# Reading a minibinder's interface with dUTPase

The surface this binder covers on dUTPase is mostly helical, with a neighbouring loop at one edge and a mix of hydrophobic and charged side chains. All structures and binding effects described here are computed predictions rather than measurements.

The target sequence is: MADMILTRELFRHMCEEQEKLDKHIYESRDVKEPSLKGLDIGYTSEANEAVKELKKDWKWWTTKERDRERFIAELADCFHFVASMANKTRTVGYCYLAIELEYKKVSRLASEHYPDEDLIYKAVKGTVQESIASLIAIAEVLGATTDEIMTAFEESLEKNYTRMASGY

The starting binder, 76 residues long, is: MKKKEELSDDDFKEREKLEDEAYDRMKKILEKVDELGDPELYDKIIEKALSMVEHFVLRNFKPPFKELEEIEKMVE

Predicted structure:
């Protein structure tokens, strides 16, 4: 049975690092934690940015090729919101299990070389867990590795700390 | 003014142990149904497991061991 590129250990690492960043933001700026709805809105915004990078894979009006590296970068941004939600509900382990179960469901829609329209649709219209599982399956169709996901997350994390230091 | 009382480190460790147990048992269930080669049963088990996990994400405390036992019986 094939496991998804988002390993249990990587997801726990993401949640640990996200908790540090979130605590830094709230303490440094003396602002309230976002609601689950606010995190969901942020997640949805990033998921749509990721899907946009698939270009002609679903956009019938263009010949532009997908941007694999931008897709992986936008997927990494999605993980920040998923990790924040898992931390806020204190359900990191159950959140990972849900993502894995949704992945086993949606990964059957993936072809070897082409993200299926139904998979892309679930990435946009699904629940957070359906969506992130679908984006992971798409990333795998594009040949993404666990190391690439980890690197993209760490780069995105560094950018978030830089923006906070600059007051943005 | 005062933050809501938070769970202790020991409470979180106990909860994490229970999450690990639920995960390990679910993985064994999926391995068993995969060995049976019954894709319709596999789909039913996935849906039931997702419903189980949704209760915990929404409710944030009770271990799903009764639900896990029900699912385990489906692959017997």
């Amino acid at each position: 049975m094939a496991d998804m590129i988002l390993t249990r250990e990587l997801f726990r690492h993401m949640c640990e690092e996200q908790e540090k960043l979130d605590k830094h933001i709230y303490e440094s700026r003396d602002v309230k934690e976002p609601s689950l709805k606010g995190l969901d809105i942020g997640y949805t915004s990033e998921a749509n940015e990721a899907v946009k990078e698939l270009k002609k894979d679903w956009k019938w009006w263009t010949t532009k090729e997908r941007d694999r590296e931008r897709f992986i970068a936008e997927l990494a941004d999605c993980f920040h919101f998923v990790a924040s939600m898992a931390n806020k509900t204190r359900t990191v382990g159950y959140c990972y299990l849900a993502i894995e179960l949704e992945y086993k469901k949606v990964s059957r829609l993936a072809s070897e070389h082409y993200p299926d329209e139904d998979l892309i649709y679930k990435a946009v219209k699904g629940t957070v867990q359906e969506s992130i599982a679908s984006l992971i399956a798409i990333a795998e169709v594009l040949g993404a590795t666990t190391d690439e996901i980890m690197t993209a997350f760490e780069e995105s994390l560094e950018k978030n700390y830089t923006r906070m230091a600059s007051g943005y | 003014m005062k933050k809501k009382e938070e769970l202790s480190d020991d409470d979180f460790k106990e909860r994490e142990k229970l999450e690990d147990e639920a995960y390990d048992r679910m993985k064994k269930i999926l391995e068993k149904v995969d060995e049976l080669g019954d894709p319709e049963l596999y789909d039913k088990i996935i849906e039931k497991a997702l419903s189980m996990v949704e209760h915990f994400v929404l409710r944030n405390f009770k271990p799903p061991f009764k639900e896990l036992e029900e699912i385990e019986k489906m692959v017997e």

Mutations always refer to the binder. Each variant is compared with the parent sequence, the best design up to that point.

## E19D/N60G/P63A

Binder E19 hydrogen-bonds to the backbone of target G93 and rests against Y94, while N60 and P63 only graze the target. What happens when all three shrink?

Predicted binding is much weaker. D19 keeps the G93 bond but loses Y94, and G60 and A63 make no lasting contact. Aspartate may be too short here, though the loop mutations could also contribute.

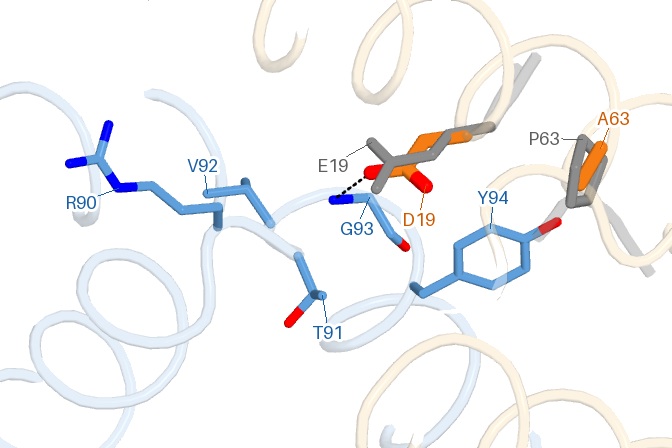
E19D and P63A beside target R90 to Y94, with old side chains gray, new ones orange and target residues blue. Only one of the repeated predictions is pictured each time, with dashes for its possible hydrogen bonds; only those that persist from model to model count as bonds in the text.

## L50Q/V53M

Binder L50 lies against target L101 and E102, and V53 against Y94, L97 and A98. How do glutamine and methionine fare here?

The variant is far inferior by the score, and no reliable bound arrangement emerges. A polar amide and a longer side chain may fit this largely hydrophobic patch poorly.

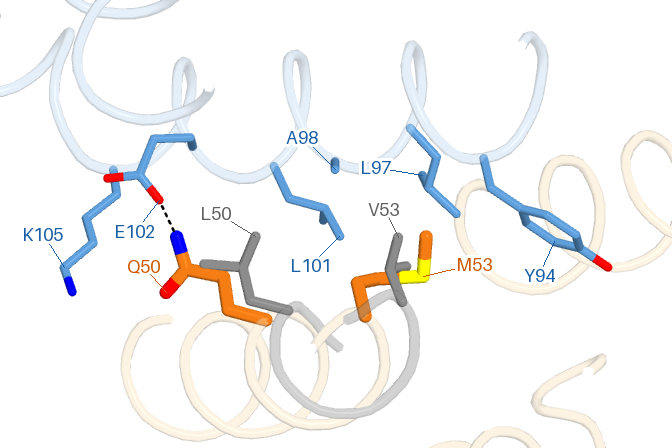
V53M and L50Q with target Y94, L97, A98 and L101.

## K2E/F12L/E19Q

Binder K2 is off the interface, F12 leans on target R90, and E19 meets G93 and Y94. What follows from changing them together?

Predicted binding is stronger, and this becomes the parent sequence. E2 stays off the target and L12 still touches R90. Q19 hydrogen-bonds to the backbone of R90, V92, G93 and Y94, while binder L58 and F61 gain contact with target T91. Unlike glutamate, glutamine can both donate and accept hydrogen bonds, a plausible explanation, although it is not tested alone.

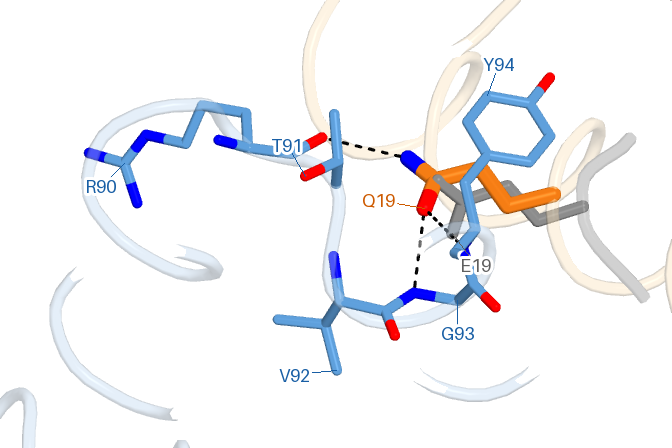
E19Q beside target R90, T91, V92, G93 and Y94.

## D24E/A49E/F61I

Binder D24 forms a salt bridge with target R8, A49 touches L101, and F61 covers T89 and T91. What do two glutamates and an isoleucine do?

They are expected to reduce affinity greatly. E24 preserves the bridge, but E49 puts a charge against hydrophobic L101 and I61 loses hold of the target loop. Either could be costly.

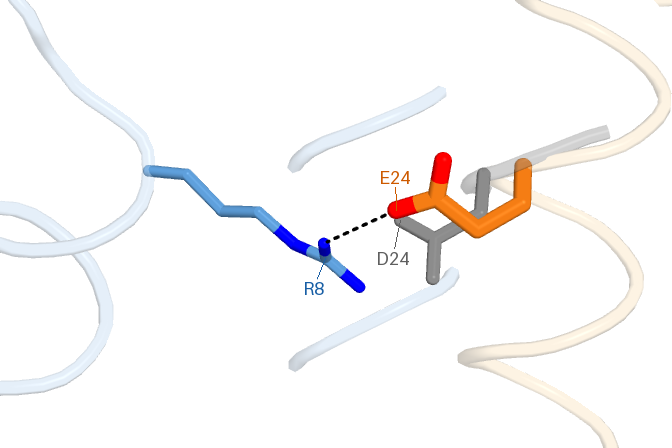
D24E with target R8.

## Y23L/I46L/V57T

Binder Y23 nestles among target R8, Y96, L97 and E100, hydrogen-bonding to the last. I46 contacts K104 and K105, and V57 contacts Y94. How do these replacements compare?

The variant is a poorer predicted binder. L46 keeps its partners, but L23 loses E100, as does binder K27, and T57 only brushes Y94. Loosened contacts at E100 and Y94 may be responsible.

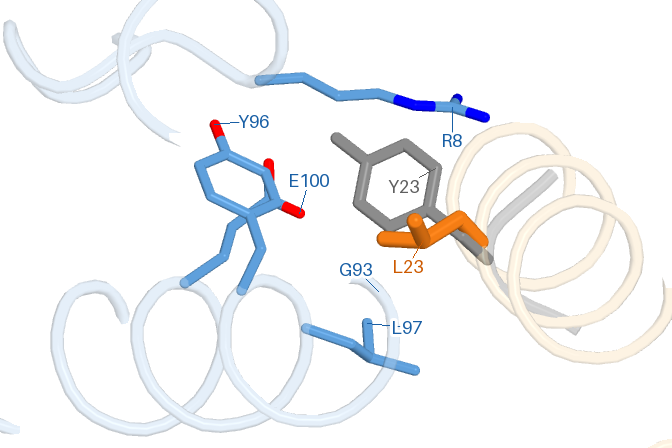
Y23L among target R8, G93, Y96, L97 and E100.

## K27N/E47W/L50V

Binder K27 pairs with target D3 and E100, E47 pairs with K105, and L50 spans L101, E102 and K105. What is the effect of replacing all three?

Predicted binding is far weaker. N27 hardly reaches E100, W47 lies on K105 without a complementary charge, and V50 falls short of K105. The lost salt bridges are a likely cost.

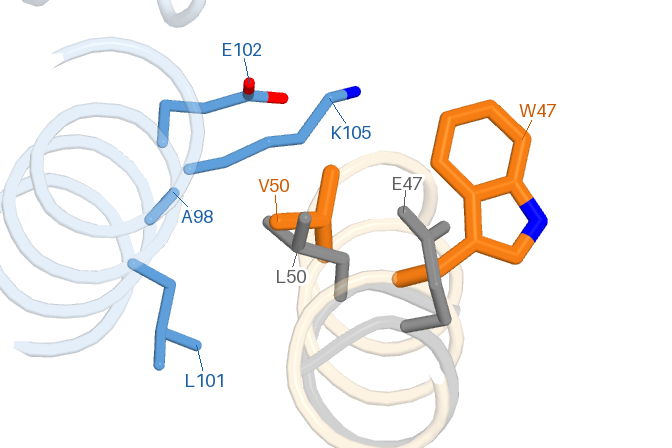
L50V and E47W near target L101, E102 and K105.

## D20A/D24L/L58M

Binder D20 forms salt bridges with target R8 and R12, D24 with R8, and L58 sits on T91 and Y94. How does an all-nonpolar set perform?

By the score, it is greatly inferior. A20 scarcely meets R8, and L24 and M58 make no stable contact. The arginines lose their acidic partners, which probably accounts for some of the drop.

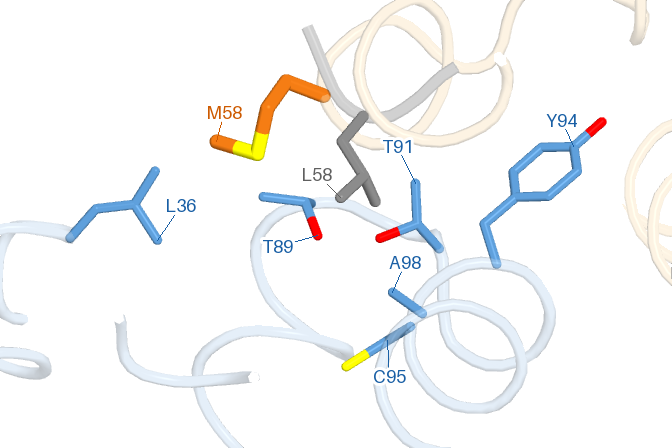
L58M near target T89, T91, Y94 and A98.

## Y23F/D24T

Binder Y23 offers its hydroxyl to target E100, and D24 its charge to R8. What if both groups go?

The pair is expected to reduce affinity. F23 retains R8, Y96 and L97 but loses E100, and T24 disengages. Ring packing alone seems not to make up for these polar contacts.

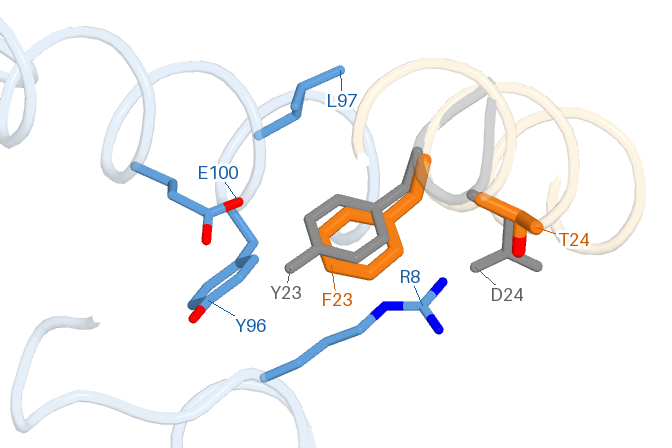
Y23F and D24T with target R8, Y96, L97 and E100.

## D20S/L50Y/F61V

Binder D20 engages target R8 and R12, L50 lies on L101, E102 and K105, and F61 on T89 and T91. Where does this combination land?

It is a much poorer predicted binder. S20 only hydrogen-bonds to R8, V61 loses contact, and Y50 meets target Q129 instead of leucine's partners, suggesting the ring does not fit that spot.

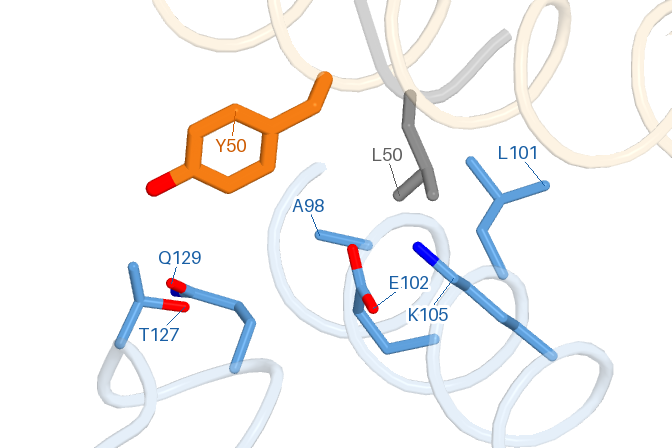
L50Y with target L101, E102, K105 and Q129.

## D20N/D43E/E47K

Binder D20, D43 and E47 pair with target R8 and R12, R108, and K105, respectively. What comes of neutralizing the first, lengthening the second and reversing the charge of the third?

Predicted binding is weaker. N20 holds R8 by a hydrogen bond, while E43 and K47 lose their partners. Since E43 is still acidic, geometry appears to matter alongside charge.

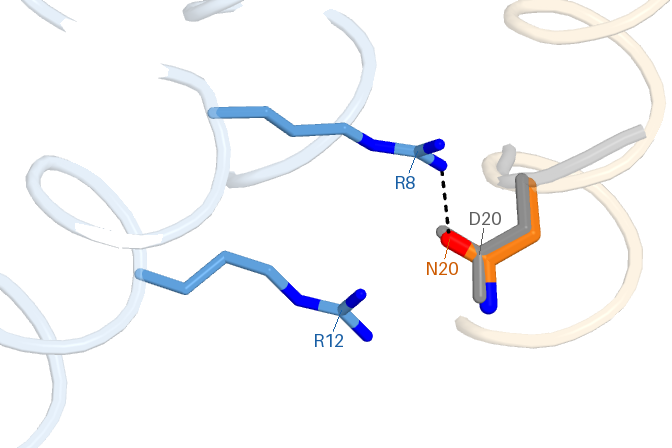
D20N facing target R8 and R12.

## Q19N/A49V/K62R

Binder Q19 bonds to the target backbone around G93, A49 touches L101, and K62 has no regular partner. What do three conservative mutations bring?

The result is far inferior by the score, with no dependable model of the complex. Asparagine may be too short to reach as glutamine does, or valine may crowd L101.

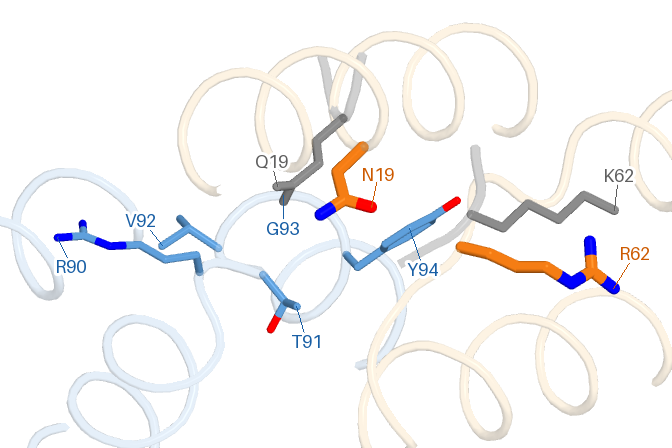
Q19N and K62R with target R90 to Y94.

## K4A/E5K/S8T

Binder K4, E5 and S8 lie near the start of the chain, without sustained target contact. What happens when they change?

The mutations are expected to enhance affinity and join the parent sequence. None contacts the target. Elsewhere, binder V53 and F56 gain target Y94 and N60 bonds to the R90 backbone, while L58, F61 and P64 lose contacts. The effect seems indirect, and the contacts do not clearly explain it.

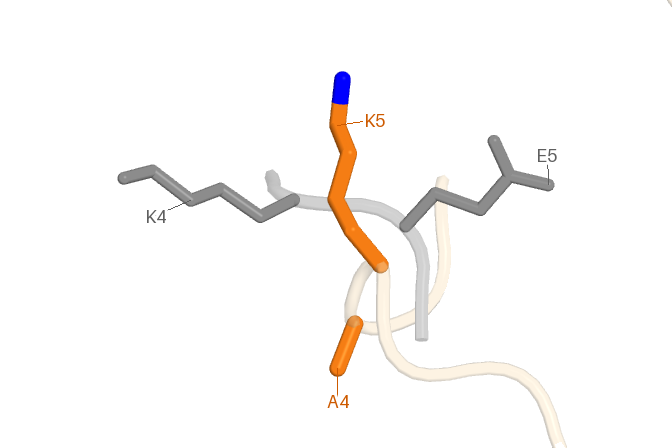
K4A and E5K, with the old binder laid onto the new pose and no target residue close enough to draw.

## K3D/V53I/L58P

Binder V53 contacts target Y94, L97 and A98, whereas K3 and L58 now have no steady partners. How does this trio do?

It makes a poorer predicted binder. I53 keeps only L97, and binder N60 releases the target loop. Isoleucine's extra bulk, or proline disturbing the helix, could shift that end of the interface.

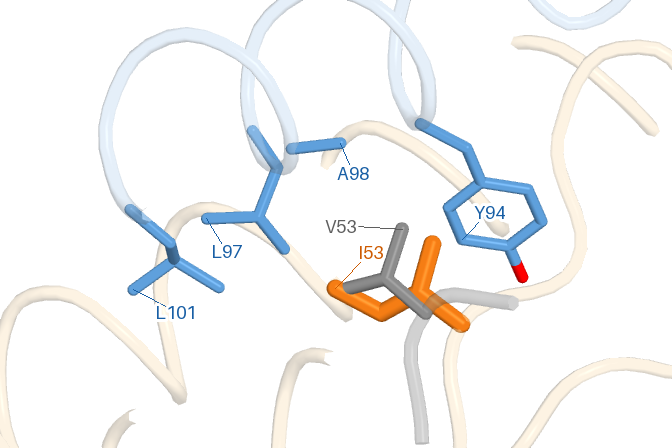
V53I against target Y94, L97, A98 and L101.

## R15E/L18R/Q19R

Binder R15 rests on target R90, L18 skims Y94, and Q19 bonds to the nearby backbone. What does rearranging charge here produce?

Predicted binding is much weaker, and no trustworthy pose is found. Arginine may be too bulky for glutamine's place, and the new positive charges lie near target R90, but the cause is uncertain.

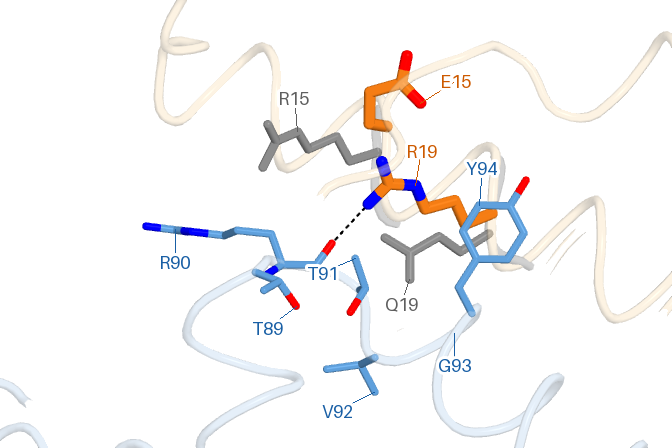
Q19R and R15E beside target T89 to Y94.

## K3D/L7Y

Binder K3 is clear of the target, and L7 just grazes target R90. What do aspartate and tyrosine change?

This variant is superior by the score and becomes the parent sequence. Neither new residue holds a target contact, so the interface offers no explanation. K3D also appears in the inferior K3D/V53I/L58P, which hints that its companions cause that loss.

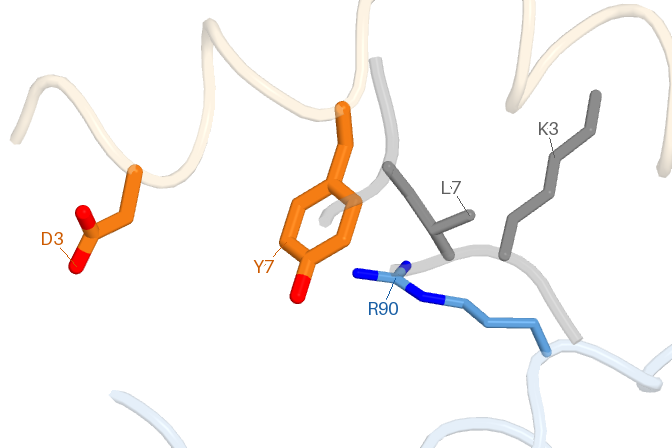
L7Y and K3D with target R90.

## A22I/K27Q/V53I

Binder A22 lightly touches target Y94 and L97, K27 pairs with E100 close to positive K104, and V53 contacts Y94, L97 and A98. How do two isoleucines and an amide fare?

Affinity is expected to fall. I22 packs against Y94 and I53 keeps valine's partners, but Q27 trades the salt bridge for a hydrogen bond. Binder V57 loses Y94 and N60 leaves the target loop, perhaps because added bulk displaces them.

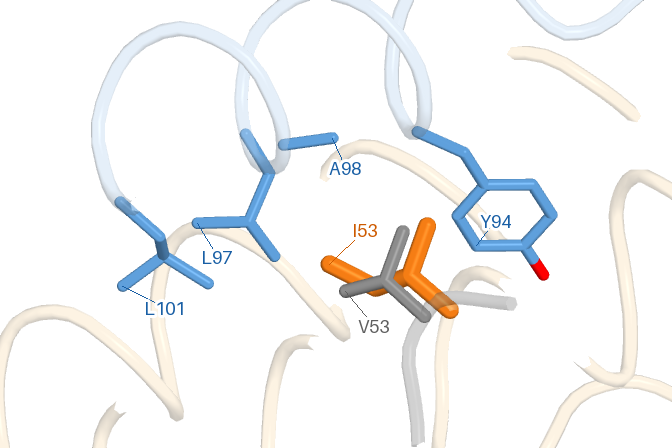
V53I with target Y94, L97, A98 and L101.

## M26F/K27Q/V53I

Binder M26 lies on target L97, K27 pairs with E100, and V53 sits by Y94, L97 and A98. What if M26F accompanies the same two mutations?

The variant is a far poorer predicted binder. F26 still touches L97 and Q27 bonds to E100, but I53 loses Y94, A49 loses L101, and N60 again lets go. The larger drop suggests that M26F is less well accommodated than A22I in this background.

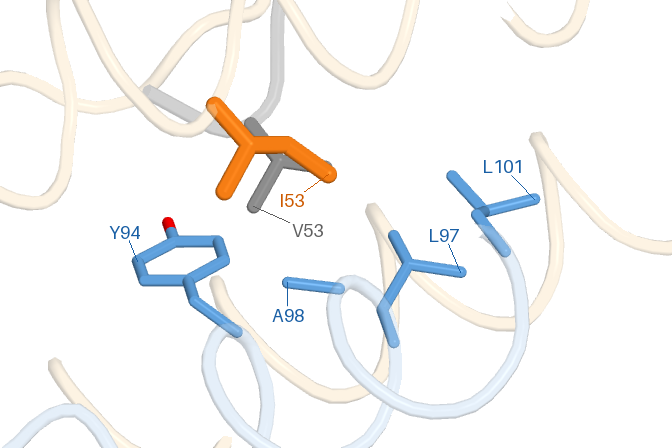
V53I beside target Y94, L97, A98 and L101.

## K13E/R15S/K27Q

Binder K13 and R15 have no persistent contact in this parent sequence, while K27 pairs with target E100. What results from removing three positive charges?

Predicted binding is far weaker. E13 stays off the target, S15 grazes R90, Q27 hydrogen-bonds to E100, and N60 loses the loop. Every variant with K27Q is inferior by the score, suggesting that the salt bridge outweighs any repulsion from target K104, though the mutation is never isolated.

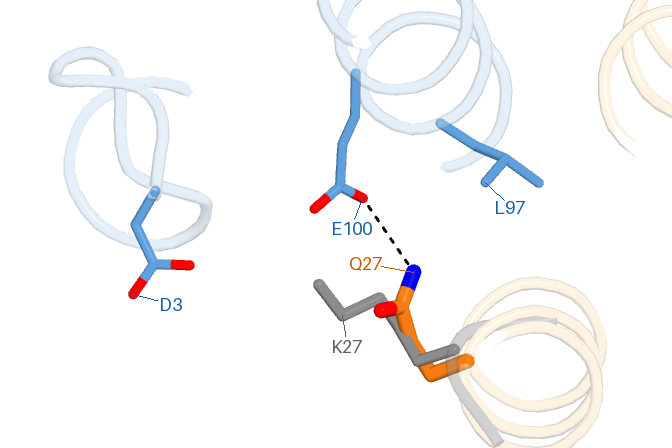
K27Q near target D3, L97 and E100.

## The resulting design

The best design combines K2E/F12L/E19Q, K4A/E5K/S8T and K3D/L7Y. It is far superior to the start by the score, and its interface is predicted with confidence.

Its sequence is: MEDAKEYTDDDLKEREKLQDEAYDRMKKILEKVDELGDPELYDKIIEKALSMVEHFVLRNFKPPFKELEEIEKMVE

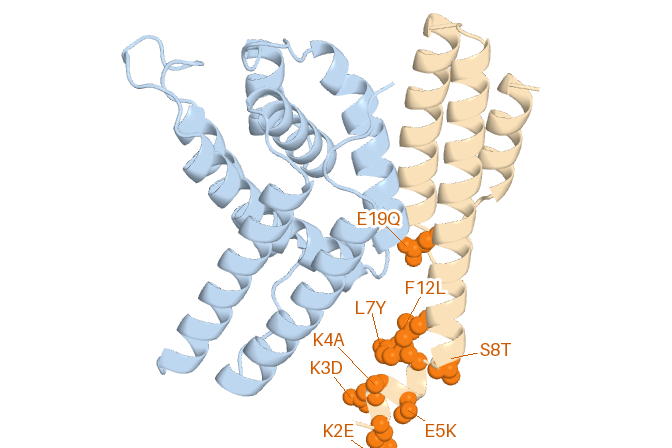
The final complex, with the target pale blue, the binder pale orange and side chains that differ from the start as orange spheres.

## What does this target want from a binder?

Mutations come in groups, so preferences at single positions are inferences. The predictions favor glutamine at binder position 19, bonding to the target backbone from R90 to Y94, and tyrosine at 23, combining packing on L97 with a hydrogen bond to E100.

Along the target's Y94, L97, A98 and L101, they favor closely fitted nonpolar side chains: binder M26, A49, L50, V53 and V57. Around this patch they favor complementary charges, with binder D20 and D24 facing the target's R8/R12 pair, K27 facing E100, D43 facing R108 and E47 facing K105.

The predictions disfavor shortening position 19 or putting arginine there, enlarging position 53, replacing L50, placing charge against target L101, and giving up salt bridges. Mutations near the binder's N-terminus can improve predicted binding, for reasons the contacts leave open.